A tyrosine on one of the target's helices, with a valine beside it and an arginine a turn away, marks the binding site on this FaeA-like protein from Yersiniaceae. The binder is an 89-residue miniprotein. All structures and outcomes here come from computation, and none has been confirmed by experiment.

Target: MEVLSPKKKEIRQLKQRLLYALLTLSPPLTQENELPPQHEWLSTRQLAEYINEGVYRARNLLLEMVANGDAIVSHGSVKNSLRWYPVATEQQRMVAARRKNGARTF

Starting binder: NNLDEAGLSDEKLIELRDDILEILKHVDDDPEFASDLKFYVNMFSDVLNDSREDFKSVQDFIDAMKEVREDLSDKGKKMTDELIKKLKQ

This is the structural model for those sequences.
Amino acid sequence: MEVLSPKKKEIRQLKQRLLYALLTLSPPLTQENELPPQHEWLSTRQLAEYINEGVYRARNLLLEMVANGDAIVSHGSVKNSLRWYPVATEQQRMVAARRKNGARTF
Amino acid sequence: NNLDEAGLSDEKLIELRDDILEILKHVDDDPEFASDLKFYVNMFSDVLNDSREDFKSVQDFIDAMKEVREDLSDKGKKMTDELIKKLKQ
Repeated sequence: MEVLSPKKKEIRQLKQRLLYALLTLSPPLTQENELPPQHEWLSTRQLAEYINEGVYRARNLLLEMVANGDAIVSHGSVKNSLRWYPVATEQQRMVAARRKNGARTF
Repeated sequence: NNLDEAGLSDEKLIELRDDILEILKHVDDDPEFASDLKFYVNMFSDVLNDSREDFKSVQDFIDAMKEVREDLSDKGKKMTDELIKKLKQ
């Protein structure tokens, strides 16, 4: 049993919310199972707004998620901000796809 | 309004980062404050290298620094206030 400090619990919860946003809001993989174009990936500002945090704090949390293997980041260019995409297992992709298609009453 | 019209310049970011690096050379036995200074060196470098679109105005950067401030040591908080003052100049 591990006891997390209040700050560590907050950070863990923020990363969970970021992962949820990435899995549900990111464009789907192509039919050939390829990554969509990076300009369609979620921006740091979009993700920061989703979790109601500052842009730089969201950036650092996302980088930690990249280091942990939960996300990937765009190759930066001098004119672009960083863009983010989830690293999803097949099961996570199937769950995200089901959520985006919604439940049909028919 | 000068803050609204004056964008955050690369030259200003570099100048302040260099000032922090100079201070870091003279922080002997305060590893917590040294860590705060290193964080700011990285923050300024990150904005210059990969986040410029996210920080177009001086106020955008000040807002980010105010959020970071709450996680820093007492000396780090004081340094934040000084950096914000310099950014407004």

Each variant is compared with the template, the best design so far. Mutations always refer to the binder.

## Positions 43 and 55

What does M43K+F55L do to the starting design?

Prediction: It binds more weakly. The binder's Met43 rests against target Tyr56, and its Phe55 against target Val55 and Tyr56. The variant has no reliable pose. Putting a charge beside the tyrosine ring may be costly, but the two mutations cannot be separated here.

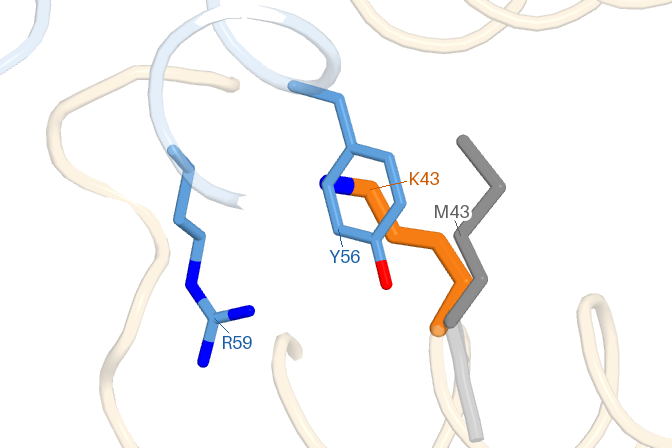
M43K overlaid on the template's pose near target Tyr56 and Arg59, with the old side chain gray, the new one orange and target residues blue. Only one of the repeated predictions is pictured each time, with dashes for its possible hydrogen bonds; the discussion ignores those that don't recur across predictions.

## Positions 50 and 53

How does the loop take D50M+E53T?

Prediction: The calculation disfavors it. Binder Asp50 forms a salt bridge with target Arg59 and lies against Leu82, while binder Glu53 only grazes Lys79 and Asn80. Removing both acids leaves the placement uncertain, plausibly because methionine cannot pair with the arginine.

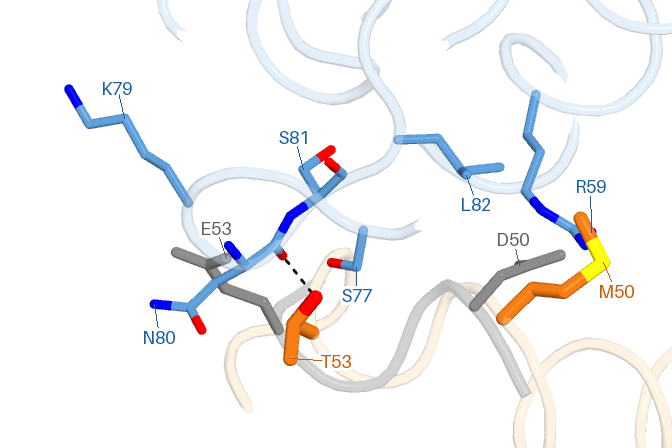
D50M+E53T with target Arg59, Lys79, Asn80 and Leu82.

## Positions 42 and 43

What follows from N42R+M43V in helix 2?

Prediction: Binding is weaker. Binder Asn42 only brushes target Tyr56, whereas Met43 packs against it, and no dependable pose emerges without them. Valine may be too short to cover the ring, though the arginine could also contribute.

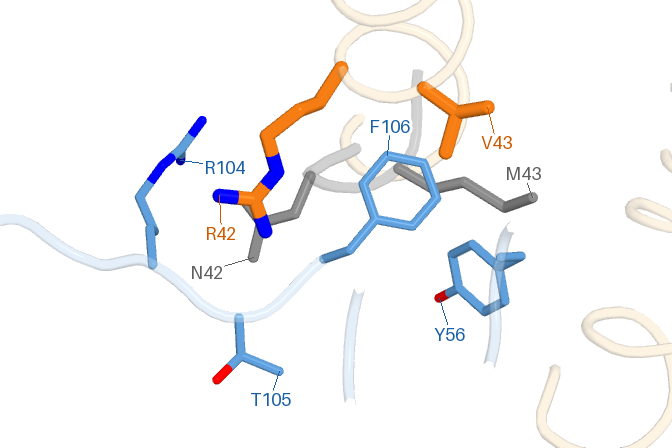
N42R+M43V with target Tyr56, Arg104 and Phe106.

## Positions 51 and 61

What happens with two new methionines, S51M+F61M?

Prediction: The variant binds much more tightly and becomes the template. Binder Ser51 offered a hydrogen bond to target Arg59. Met51 instead nestles against Val55, Tyr56 and Arg59, while binder Phe55 gives up its contact with Tyr56. A flexible, nonpolar chain plausibly suits this patch. Position 61 makes no lasting target contact either way, but an indirect contribution remains possible.

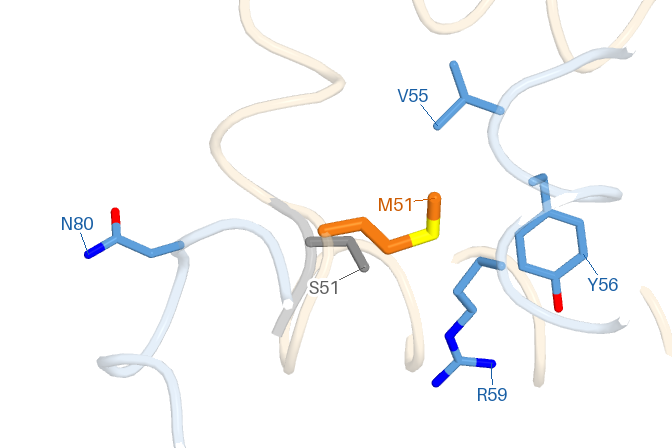
S51M among target Val55, Tyr56, Arg59 and Asn80.

## Positions 39 and 51

How does F39W+M51T compare?

Prediction: Binding is far weaker, with no trustworthy pose. Binder Phe39 and Met51 both pack against target Tyr56. Threonine probably lacks methionine's reach, and tryptophan may crowd the ring.

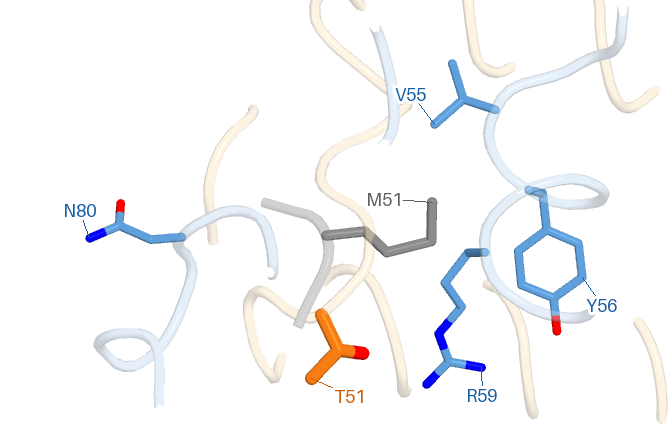
M51T overlaid on the template's pose near target Val55, Tyr56 and Arg59.

## Positions 7 and 23

What about G7E+I23S, in an early loop and helix 1?

Prediction: The pair is favored and joins the template. Neither position holds a steady contact with the target, before or after, so the contacts do not explain the gain.

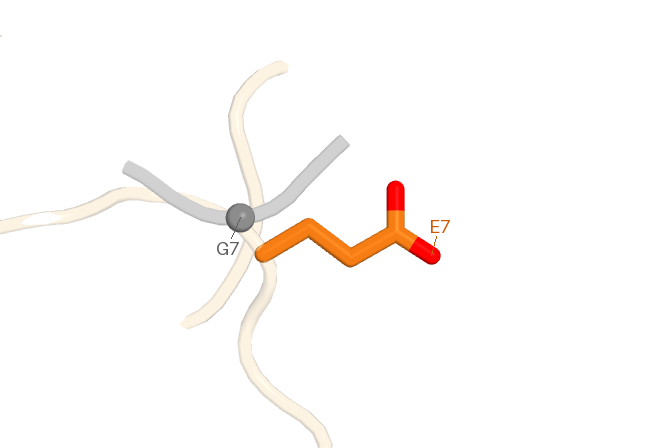
G7E, with no target residue close enough to be drawn.

## Positions 1 and 67

Does N1V+E67K make a difference?

Prediction: Binding is about the same, so the template stays. In this template binder Glu67 skims target Gly54, and lysine packs against it. Position 1 has no steady contact. Reversing the charge near target Glu53 might seem helpful, yet the pair brings no clear benefit.

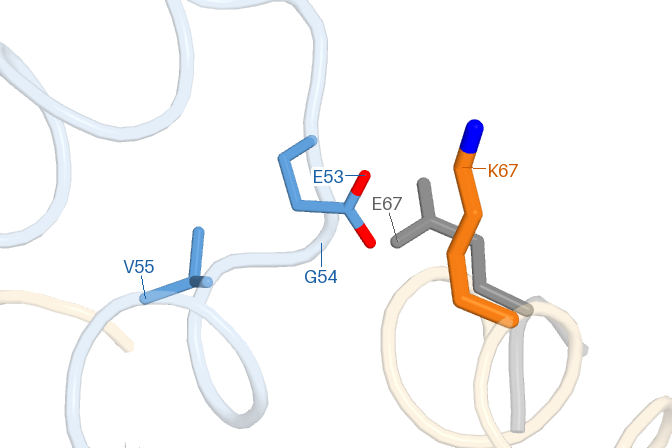
E67K beside target Glu53, Gly54 and Val55.

## Positions 46 and 55

What is the effect of D46N+F55W?

Prediction: The calculation strongly disfavors it and finds no convincing pose. Binder Asp46 hydrogen-bonds to target Tyr56, forms a salt bridge with Arg59 and packs against both. Asparagine keeps the shape but loses the charge, which may matter here. Tryptophan also adds bulk where binder Phe55 meets target Val55.

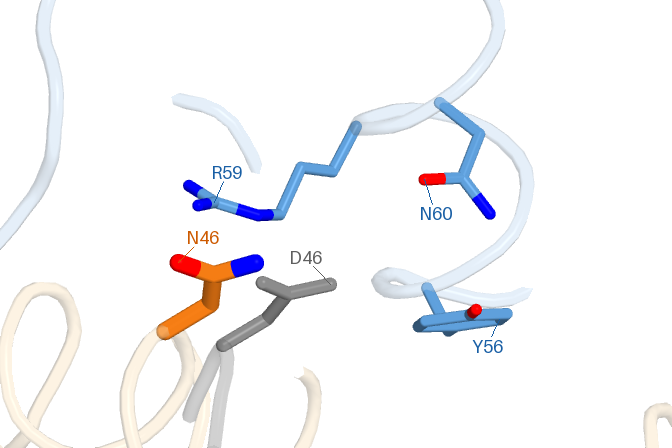
D46N near target Tyr56, Arg59 and Asn60.

## Positions 51 and 54

How does the loop respond to M51W+D54R?

Prediction: The variant binds much more weakly, and its placement is unresolved. Binder Asp54 makes hydrogen bonds involving the backbone with target Arg45 and leans on Val55. An arginine there could repel Arg45, while a rigid tryptophan may not fit the space Met51 fills.

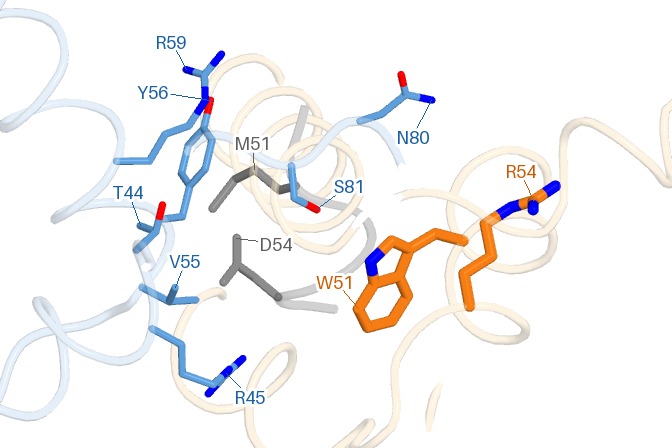
M51W+D54R overlaid on the template's pose near target Arg45, Val55, Tyr56 and Arg59.

## Positions 42 and 49

What do two aromatics, N42W+N49Y, bring to helix 2?

Prediction: Binding is far weaker. Binder position 42 loses its faint touch on target Tyr56, and Tyr49 grazes target Asn80 just as asparagine did. These small contact changes do not account for so large a drop.

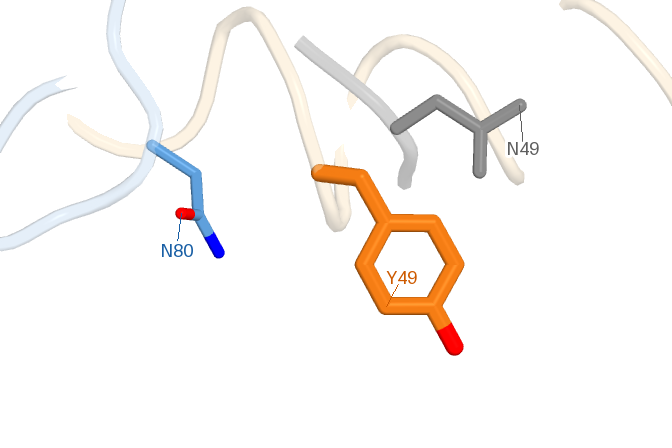
N49Y next to target Asn80.

## Positions 55 and 71

How do the conservative swaps F55I+D71E fare?

Prediction: They are heavily disfavored, leaving no reliable pose. Binder Phe55 sits against target Val55, and Asp71 forms a salt bridge with target Lys7. The mutations preserve hydrophobicity and charge, so isoleucine's branching or glutamate's extra length may be responsible.

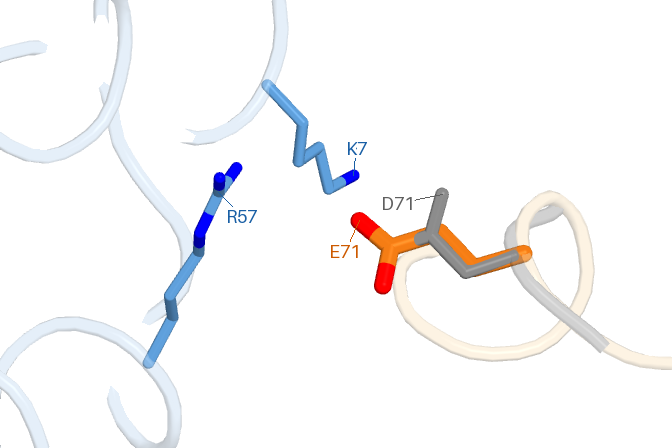
D71E overlaid on the template's pose near target Lys7 and Arg57.

## Positions 51 and 71

Where does M51W+D71S land?

Prediction: It binds much more weakly, and the model cannot place it with confidence. Serine cannot keep binder Asp71's salt bridge to target Lys7. Tryptophan at 51 has now appeared in two poor variants, suggesting it is too bulky for the Val55, Tyr56 and Arg59 patch, although neither tests it alone.

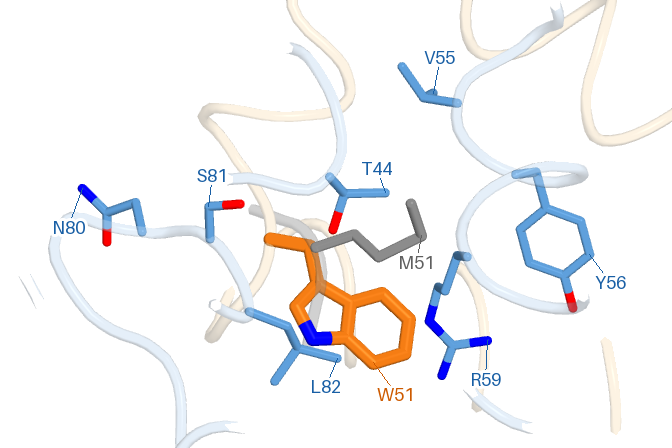
M51W among target Val55, Tyr56, Arg59 and Leu82.

## Positions 1 and 39

What changes with N1F+F39M?

Prediction: Binding is essentially unchanged, and the template is kept. Binder Phe39 packs against target Tyr56, whereas Met39 makes no steady contact, and position 1 makes none with either residue. This ring contact appears dispensable.

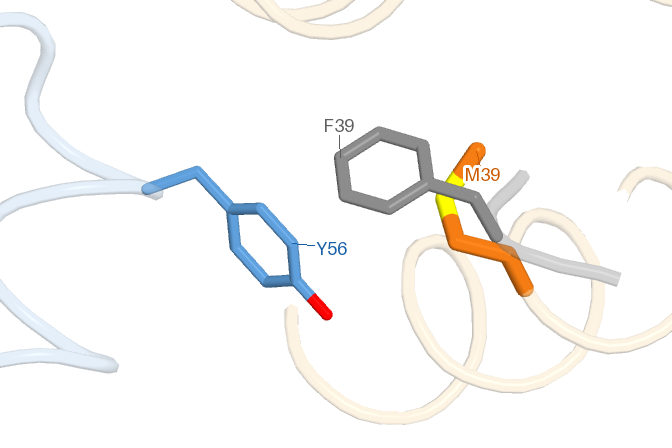
F39M near target Tyr56.

## Positions 20 and 34

What comes of I20A+A34V, in helices 1 and 2?

Prediction: The variant binds more tightly and takes over as the template. Neither position has a lasting target contact, old or new. The binder's own packing may shift, but the contacts offer no explanation.

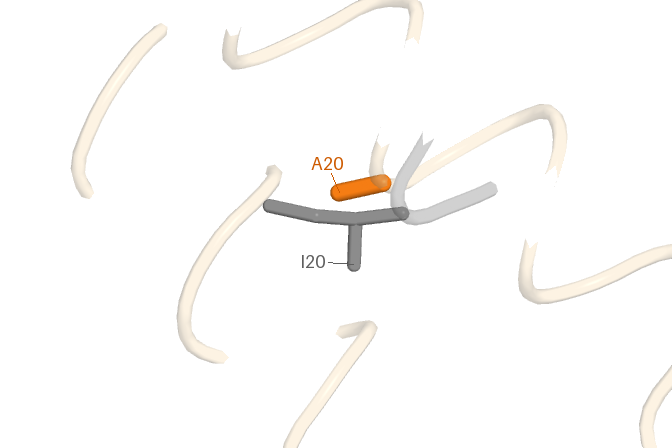
I20A, with no target residue close enough to be drawn.

## Positions 53 and 67

How does the template handle E53D+E67R?

Prediction: Binding is far weaker, with no settled pose. Binder Glu53 now packs against target Val78 and Ser81, makes a backbone hydrogen bond to Ser81 and forms a salt bridge with Arg83. Binder Glu67 hydrogen-bonds to the backbone of target Gly54, close to the like-charged target Glu53. Lysine at 67 was tolerated in an earlier template, so the shorter reach of Asp53 is a plausible cause, though unproven.

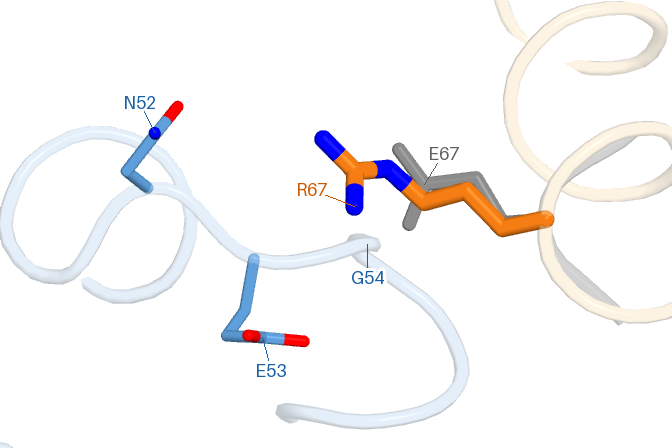
E67R overlaid on the template's pose near target Asn52, Glu53 and Gly54.

## Positions 49 and 55

What results from N49R+F55L?

Prediction: Binding holds roughly level, and the template stands. Binder Asn49's backbone hydrogen bond to target Asn80 gives way to an arginine near the like-charged Arg59. Leu55 brushes target Arg45 instead of packing against Val55. Binder Arg52 and Glu53 lose their backbone hydrogen bonds to target Ser81, while Glu53 gains a different hydrogen bond to it. Leucine's acceptance here hints that M43K drove the first variant's loss, although the templates differ.

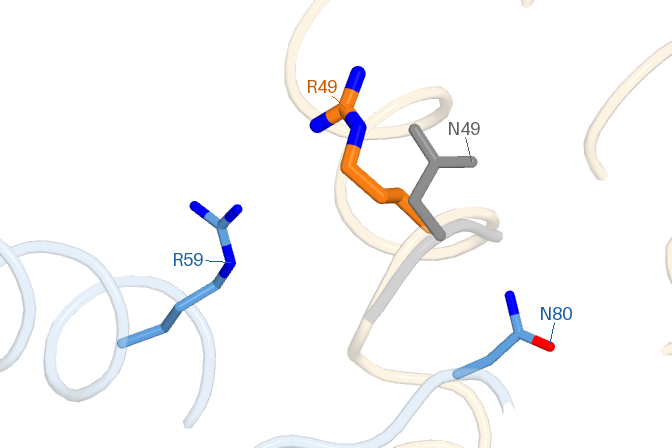
N49R near target Arg59 and Asn80.

## What this target wants

The best design carries G7E+I20A+I23S+A34V+S51M+F61M. It has a confidently modelled interface and is predicted to bind far more tightly than the start.

Final binder: NNLDEAELSDEKLIELRDDALESLKHVDDDPEFVSDLKFYVNMFSDVLNDMREDFKSVQDMIDAMKEVREDLSDKGKKMTDELIKKLKQ

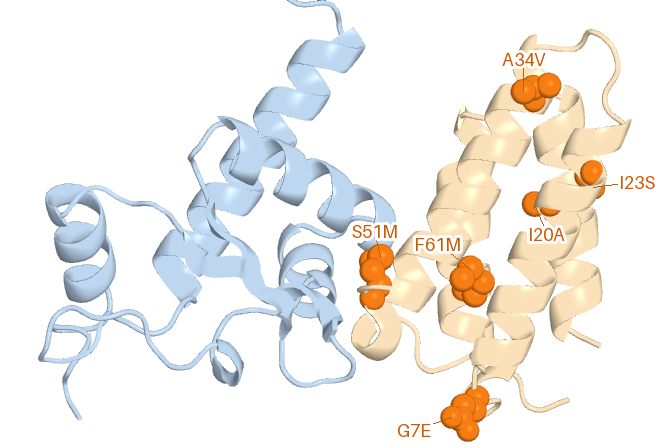
The final complex, with the target pale blue, the binder pale orange and side chains that differ from the start as orange spheres.

The predictions favor a flexible, nonpolar side chain at binder position 51, where methionine covers target Val55, Tyr56 and Arg59, with Met43 also against Tyr56. Around that patch they favor acids facing the target's arginines: Asp46 and Asp50 for Arg59, Glu53 for Arg83, and Asp54 and Asp60 for Arg45. The binder's stretch from 49 to 53 adds backbone hydrogen bonds to the target strand from Asn80 to Leu82.

Binder positions 39, 49, 55 and 67 each accept at least one substitution. The calculations argue against threonine or tryptophan at 51, lysine or valine at 43, isoleucine or tryptophan at 55, paired aromatics at 42 and 49, and altering the acids at 46, 50, 53, 54 or 71. Because every mutation came with a partner, these preferences remain inferences.